# Substitutions in an antibody Fv designed against an acylphosphatase

Target, an acylphosphatase from Actinomycetota: MENNSQDTALIRRRLLISGRVQGVWFRDSCSAQARENGVFGWVRNTPNGAVEAVFEGAPEDVERLIEWSKSGPTHAVVESVEVEIEEHEGLSEFWIK

Starting Fv: VH: QVQLQESGPGLVAPSQSLSITCTVSGFSLTDYYVNWVRQPPGKGLEWLGMIWGDGRTAYNSALKSRLSISKDNSKSQVFLKMNSLHTDDTARYYCAREDDSDLEYWGQGTTLTVSS VL: DIVLTQSPASLSASVGETVTITCRASGNIYNDLAWYQQKQGKSPQLLVYYASNLADGVPSRFSGSGSGTQYSLKINSLQPEDFGSYYCQHAYVNSITFGGGTKLEIK

Backbone model:
């Protein structure tokens, strides 16, 4: 099985990241991780205390960012990461909302 | 106190260009997104576009060939420009600050009439 | 692209009644939906954010609910000052969409 993650098989995942995840630089760290992994999308705080994100890119790159999200930055305490599969939309940047 | 105030020409002839200024106070334009929304008389709200804190812009796809949004952070001003005006561009034009995907702070709006 | 379909387009009700306005999204918006009130001649004012949270200063007779593609704004015990227009709104990463509006007239 070889790496064909860079061809037309791009994916999109939506994450809901729960725990002590706001006020710990989660969004900034997530944006930096997305840039390092070539992942596009966005990240935001929700009013109920979670972090919501969308990741688009090659499956391997998106999966690495999902795995990173299970821990987050140093001061985060991630209790759960819910992942939903969505159709790829073709985002070409990463935003902090 | 967060405030936004629109100012514009009031009356403009068809085919001319519009320029409206949103002057903000109580926050930095580098920290918040500003959106432009218009409302024709008796009609609903129509989003026109936005400018991010870092200066990136996005526009309503139906109008984007005629729109330009820019800002001057040091003057606390956001600018909306629209070319090739028609009479159906007659509307009240608002600027609003986006807070986590909602528009909590709005200006009072300024009316543009496009007429000969 | 998400389309918001708001209903009804207009509504007449008496003071003291309870009314419900609905907003249907063309796809899942994950509770990222706001409601605005606009009184005649005034700017819109935020009522509800993230589907169900009341903005500061909004009377408790207003409530938002829903999930997925179906959202509602409920106004209990309608007051004379509640007449005007109501709009739902969703924000994408690089755009904002409004519903078509509901005009509420008080008899």

Every structure and binding outcome described here is a computational prediction, not a measurement.

Round 1. H:D100A and L:Y30H are made together (H: and L: mark the binder's heavy and light chains, each numbered sequentially; target residues have no prefix). In CDR-H3, H:D100 grazes R27, R44 and K97; in CDR-L1, L:Y30 packs against R14 and E84 and hydrogen-bonds to E84 and E86. The variant's affinity is estimated to be higher than that of the starting design, and it becomes the parent. H:A100 only brushes R44, while L:H30 hydrogen-bonds to both R14 and E84. Histidine can donate and accept hydrogen bonds, which may suit this oppositely charged pair, but neither substitution is isolated.

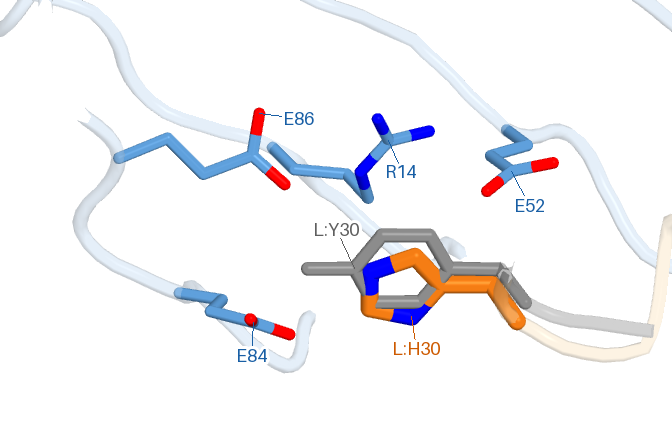
L:Y30H beside R14, E52, E84 and E86, with the old side chain in gray, the new one in orange and target residues in blue. Here and below, any dashes link polar atoms that lie close in one sampled model; a bond that most other predictions lack is treated as absent in the text.

Round 2. L:Y50H changes a CDR-L2 tyrosine that lies against T46, P47 and N48. The predictions suggest that the variant binds far less strongly than the parent, which is retained. No reliable pose emerges. The smaller, more polar imidazole probably covers the surface around P47 less well than tyrosine does.

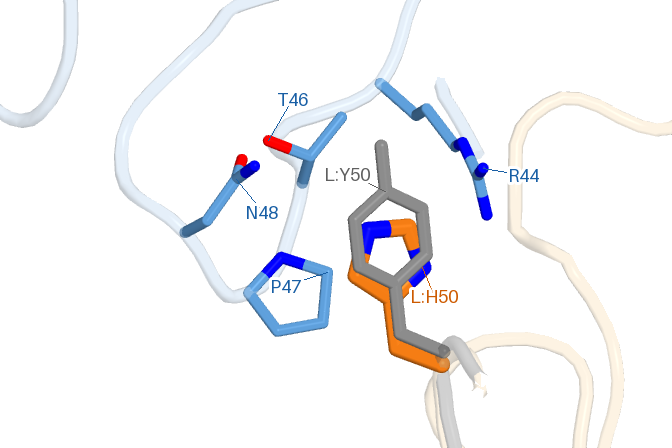
L:Y50H near T46, P47 and N48, overlaid on the parent's pose.

Round 3. H:Y33M and L:Y50S replace the CDR-H1 tyrosine that hydrogen-bonds to the I96 backbone and the tyrosine covering T46, P47 and N48. Predicted binding suffers greatly, and the parent stands. The complex cannot be modelled with confidence. Methionine lacks a hydroxyl and serine lacks a ring, so two separate anchors may be lost at once.

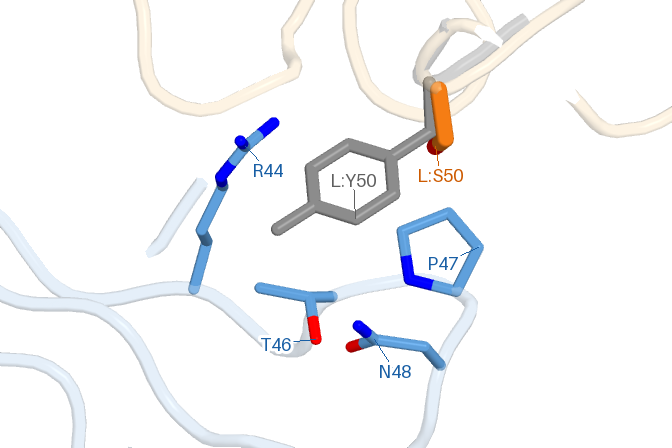
L:Y50S near T46, P47 and N48, overlaid on the parent's pose.

Round 4. H:R56L alters a CDR-H2 arginine that forms a salt bridge with E93 and packs against W95. Bearing this substitution, the binder is predicted to bind less strongly, so the parent is kept. Leucine still meets W95 but cannot pair with E93. L:Y92 gains a hydrogen bond to E89, while L:Y50 loses N48 and L:V93 loses K97. In this background, the new bond apparently does not make up for the losses.

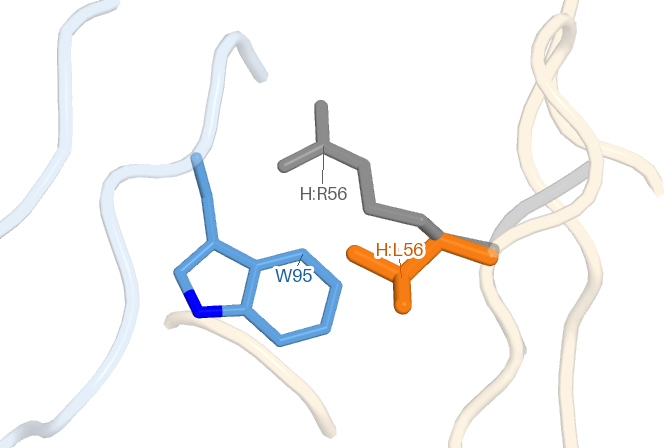
H:R56L beside W95, with the parent overlaid on the variant's pose.

Round 5. H:W52M and L:H30E replace a CDR-H2 tryptophan resting on W95 and the histidine linking R14 and E84. The pair appears highly detrimental to predicted binding and is dropped. No dependable pose is found. Glutamate could be repelled by E84, and methionine offers W95 no aromatic face; either might be responsible.

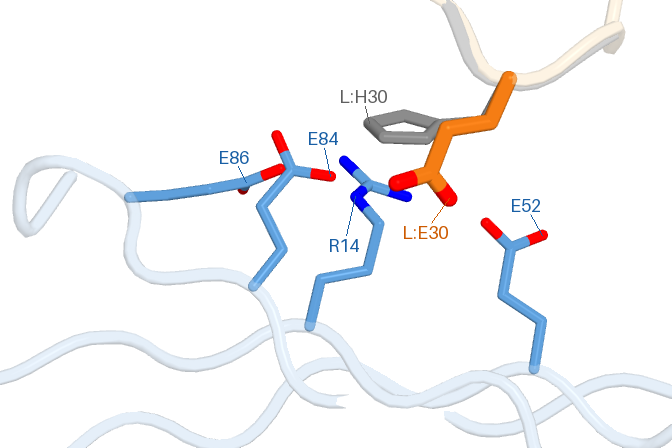
L:H30E near R14, E84 and E86, overlaid on the parent's pose.

Round 6. H:R56K changes the arginine contacting E93 and W95, and L:N53I changes a CDR-L2 asparagine that just reaches P47. The variant's affinity is estimated to be lower than that of the parent, which stays. Lysine preserves the salt bridge and W95 packing, isoleucine packs against P47, and the L:A91 backbone gains a hydrogen bond to K97. These contacts do not explain the decline.

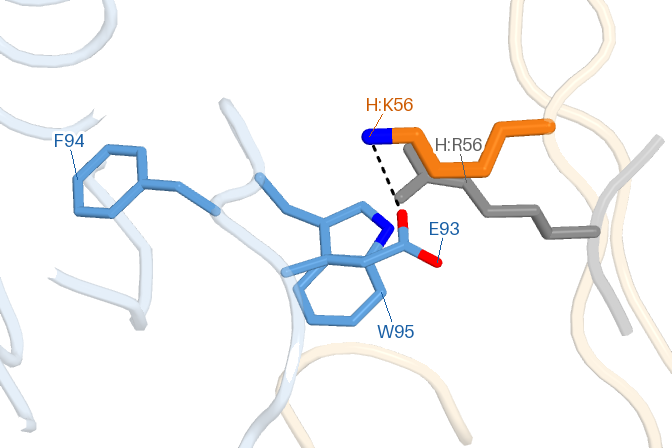
H:R56K beside E93, F94 and W95.

Round 7. H:R56G removes the side chain that pairs with E93 and leans on W95. In the models, the variant seems to bind less strongly than the parent, and it is set aside. Glycine makes no lasting target contact, and H:Y33 loses its bond to the I96 backbone. A side chain here probably helps hold this target loop against the heavy chain.

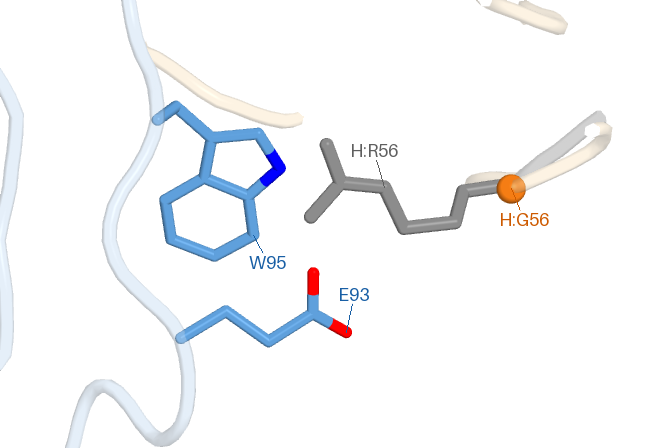
H:R56G beside E93 and W95.

Round 8. L:N53F replaces the asparagine at the edge of P47. Predicted binding improves, and the variant becomes the parent. Phenylalanine packs against both P47 and N48, and H:S101 gains a hydrogen bond to R44. Aromatic rings stack well on proline, so the gain plausibly comes from covering this loop more fully.

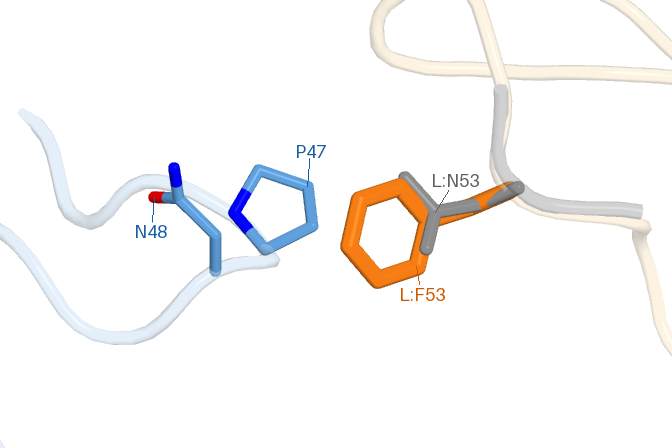
L:N53F beside P47 and N48.

Round 9. L:H30D and L:D32W change two CDR-L1 residues, the histidine bonded to R14 and E84 and an aspartate that forms a salt bridge with R44. With these substitutions, the binder is expected to bind far less strongly, and the parent is retained. The pose is unresolved. Aspartate may be repelled by E84, while tryptophan removes the charge opposite R44 and adds considerable bulk.

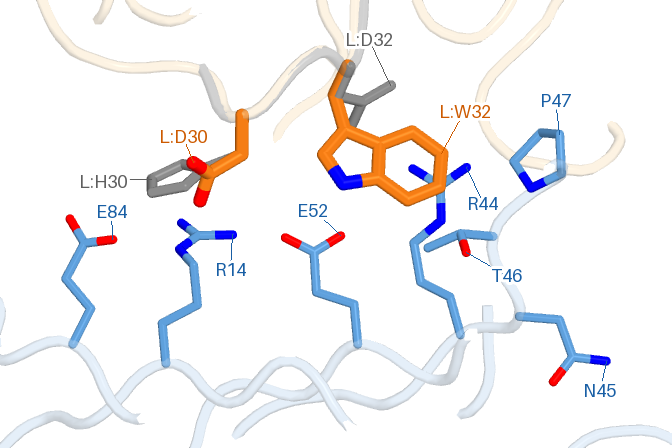
L:H30D and L:D32W near R14, R44 and E84, overlaid on the parent's pose.

Round 10. H:S101F and L:H30V replace the CDR-H3 serine bonded to R44 and the histidine bonded to R14 and E84. The combination appears detrimental to modelled binding and is not kept. The pose shifts, with H:F101 against N45, T46 and P47 and the L:V30 backbone bonded to R44. H:Y33 trades its I96 hydrogen bond for one to D28, and H:R56 leaves E93 and W95. Removing two polar side chains may free the binder to settle in a less favorable position.

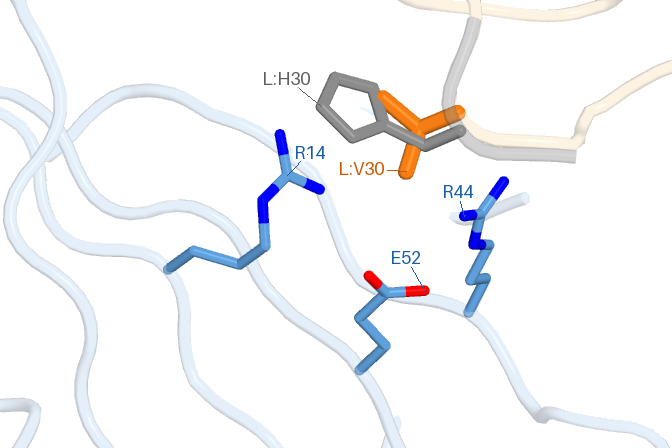
L:H30V near R14, R44 and E52, with the parent overlaid on the variant's pose.

Round 11. L:D32F and L:V93A alter the aspartate paired with R44 and a CDR-L3 valine nestled against W42, W95 and K97. The variant's affinity is estimated to be far below that of the parent, which remains. No trustworthy pose results. The loss of the salt bridge, poorer filling of the space between the two tryptophans, or both could account for this.

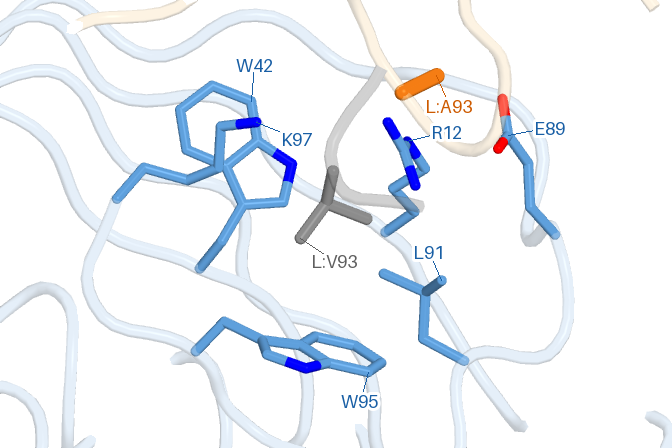
L:V93A near W42, W95 and K97, overlaid on the parent's pose.

Round 12. L:H30Y restores the starting tyrosine in place of the histidine bridging R14 and E84, and L:N31D changes a neighbor with no stable target contact. The variant seems, by prediction, to bind less strongly than the parent and is discarded. Tyrosine bonds to E84 and E86 but only packs against R14, and L:D31 makes no stable contact. The R14 hydrogen bond may matter, although added negative charge near the glutamates could also contribute.

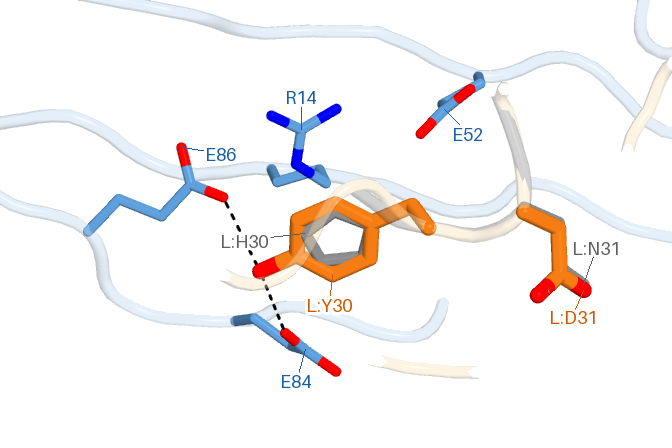
L:H30Y and L:N31D near R14, E84 and E86.

Round 13. H:S101Q and L:F53E replace the serine bonded to R44 and the phenylalanine covering P47 and N48. Computed binding suffers sharply, so the parent is unchanged. Glutamine keeps the R44 bond, but glutamate hardly reaches P47, and H:Y33 loses its bond to I96. Exchanging the ring for a charge is the likelier cause, in keeping with round 8.

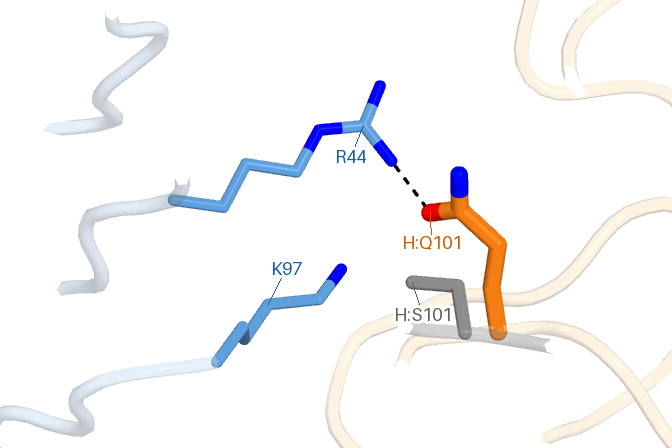
H:S101Q beside R44 and K97.

Round 14. H:R56L again replaces the arginine contacting E93 and W95, now with L:N94P at a CDR-L3 position that has no steady hold on the target. Bearing both substitutions, the binder is predicted to bind more strongly, and it becomes the parent. H:L56 packs against E93 and W95. L:P94, H:Y33 and H:M50 also gain contact with W95, while H:W52 loses it. This nonpolar enclosure may outweigh the missing salt bridge. Since H:R56L alone lowers predicted binding in round 4, its effect seems to depend on context, which now includes L:P94 and L:F53.

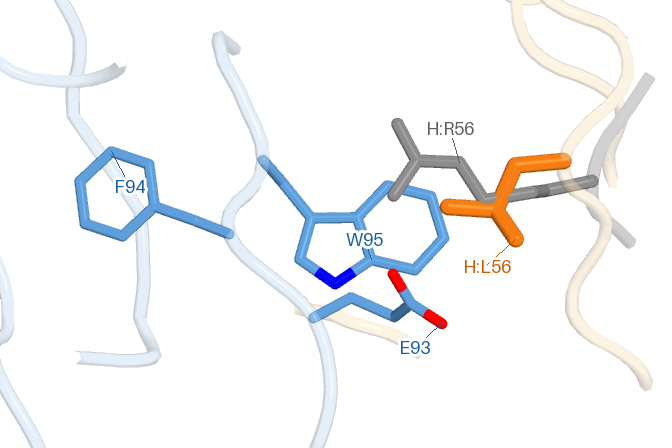
H:R56L beside E93, F94 and W95.

Round 15. H:S101Q changes a serine that now only skims R44, and L:Y92D changes a CDR-L3 tyrosine that packs against and hydrogen-bonds to E89. The pair appears beneficial to predicted binding and is carried into the parent. Glutamine hydrogen-bonds to R44 and packs against R44 and K97, probably helped by its longer reach. L:D92 sits near the like-charged E89, which would not explain a gain, though the two effects are not separated.

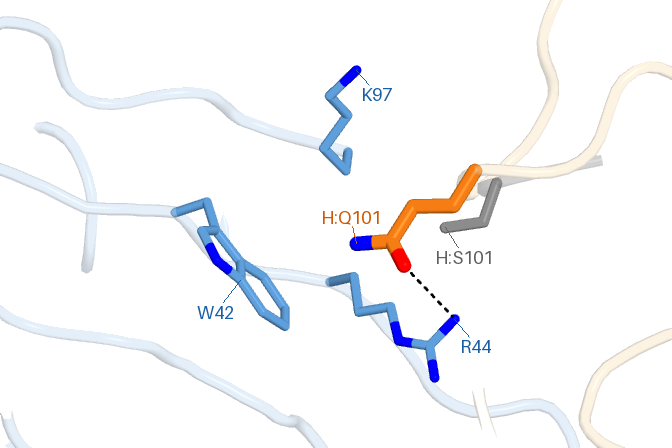
H:S101Q beside W42, R44 and K97.

Round 16. H:Y33K replaces a tyrosine that now packs against W95, I96 and K97 and bonds to the I96 backbone, while L:F53Y adds a hydroxyl to the ring over P47 and N48. The variant's affinity is estimated to be lower than that of the parent, which is kept. H:K33 merely grazes I96 and K97, and L:Y53 retains only P47. The salt bridge to K97 passes from H:E98 to L:D32, and H:W52 replaces H:M50 against W95. Lost ring packing and a positive charge near K97 are plausible causes.

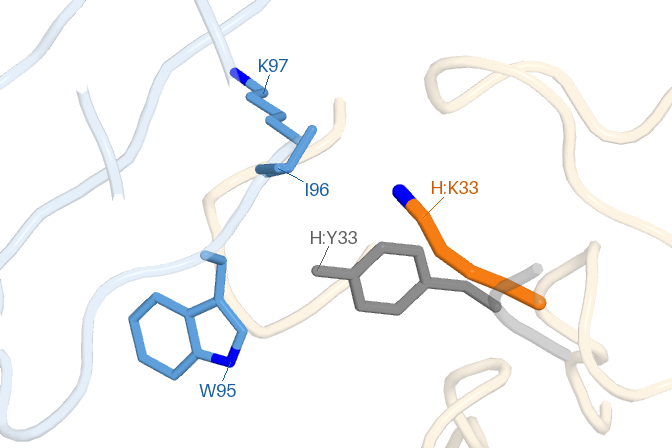
H:Y33K beside W95, I96 and K97.

Round 17. H:Y33D and H:Q101Y replace the tyrosine lying along W95, I96 and K97 and the glutamine engaging R44 and K97. The models suggest that the variant binds less strongly than the parent, and it is not adopted. H:D33 has no persistent contact, and H:Y101 rests on P47 instead of R44. Aspartate is probably too short to stand in for tyrosine, and the lost R44 bond may add to the cost.

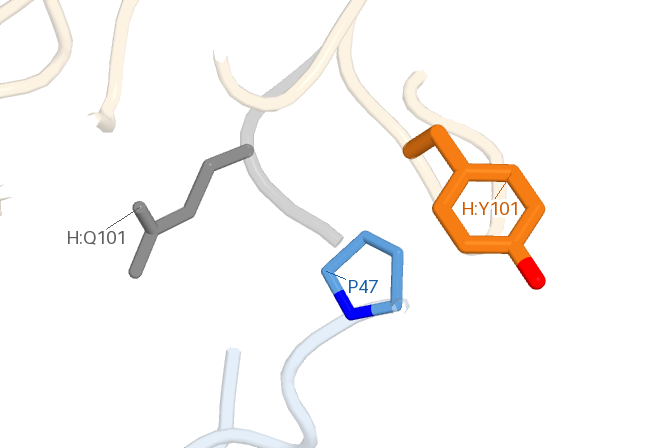
H:Q101Y beside P47, with the parent overlaid on the variant's pose.

The best design is the round 15 variant, carrying H:R56L, H:D100A, H:S101Q, L:Y30H, L:N53F, L:Y92D and L:N94P. Its interface is modelled with confidence, and its predicted binding is far stronger than that of the starting design.

Final Fv: VH: QVQLQESGPGLVAPSQSLSITCTVSGFSLTDYYVNWVRQPPGKGLEWLGMIWGDGLTAYNSALKSRLSISKDNSKSQVFLKMNSLHTDDTARYYCAREDAQDLEYWGQGTTLTVSS VL: DIVLTQSPASLSASVGETVTITCRASGNIHNDLAWYQQKQGKSPQLLVYYASFLADGVPSRFSGSGSGTQYSLKINSLQPEDFGSYYCQHADVPSITFGGGTKLEIK

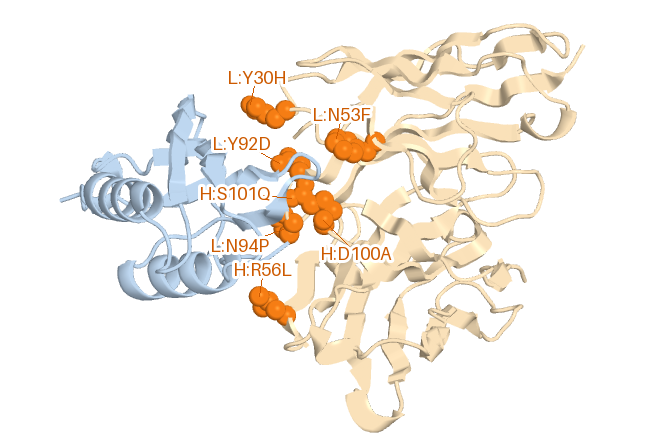
The final complex, with the target in pale blue, the binder in pale orange and side chains that differ from the start as orange spheres.

Against this target, the predictions favor nonpolar packing on two patches. Around P47, they favor aromatic rings: L:Y50, L:F53 and the framework residue L:Y49. Around W95, they favor an enclosure of H:Y33, H:M50, H:L56, L:V93 and L:P94, with H:Y33 also bonding to the I96 backbone and L:V93 reaching W42. The charged residues are best met by polar partners: L:H30 for the strand residues R14 and E84, L:D32 and H:Q101 for R44, and H:E98 for K97.

The predictions argue against shrinking L:Y50 or giving up H:R56 without other packing around W95. They also disfavor acids at L:30 or L:53, aromatics at L:32 or H:101, and replacement of H:Y33, although these are seen only in paired substitutions and are less certain.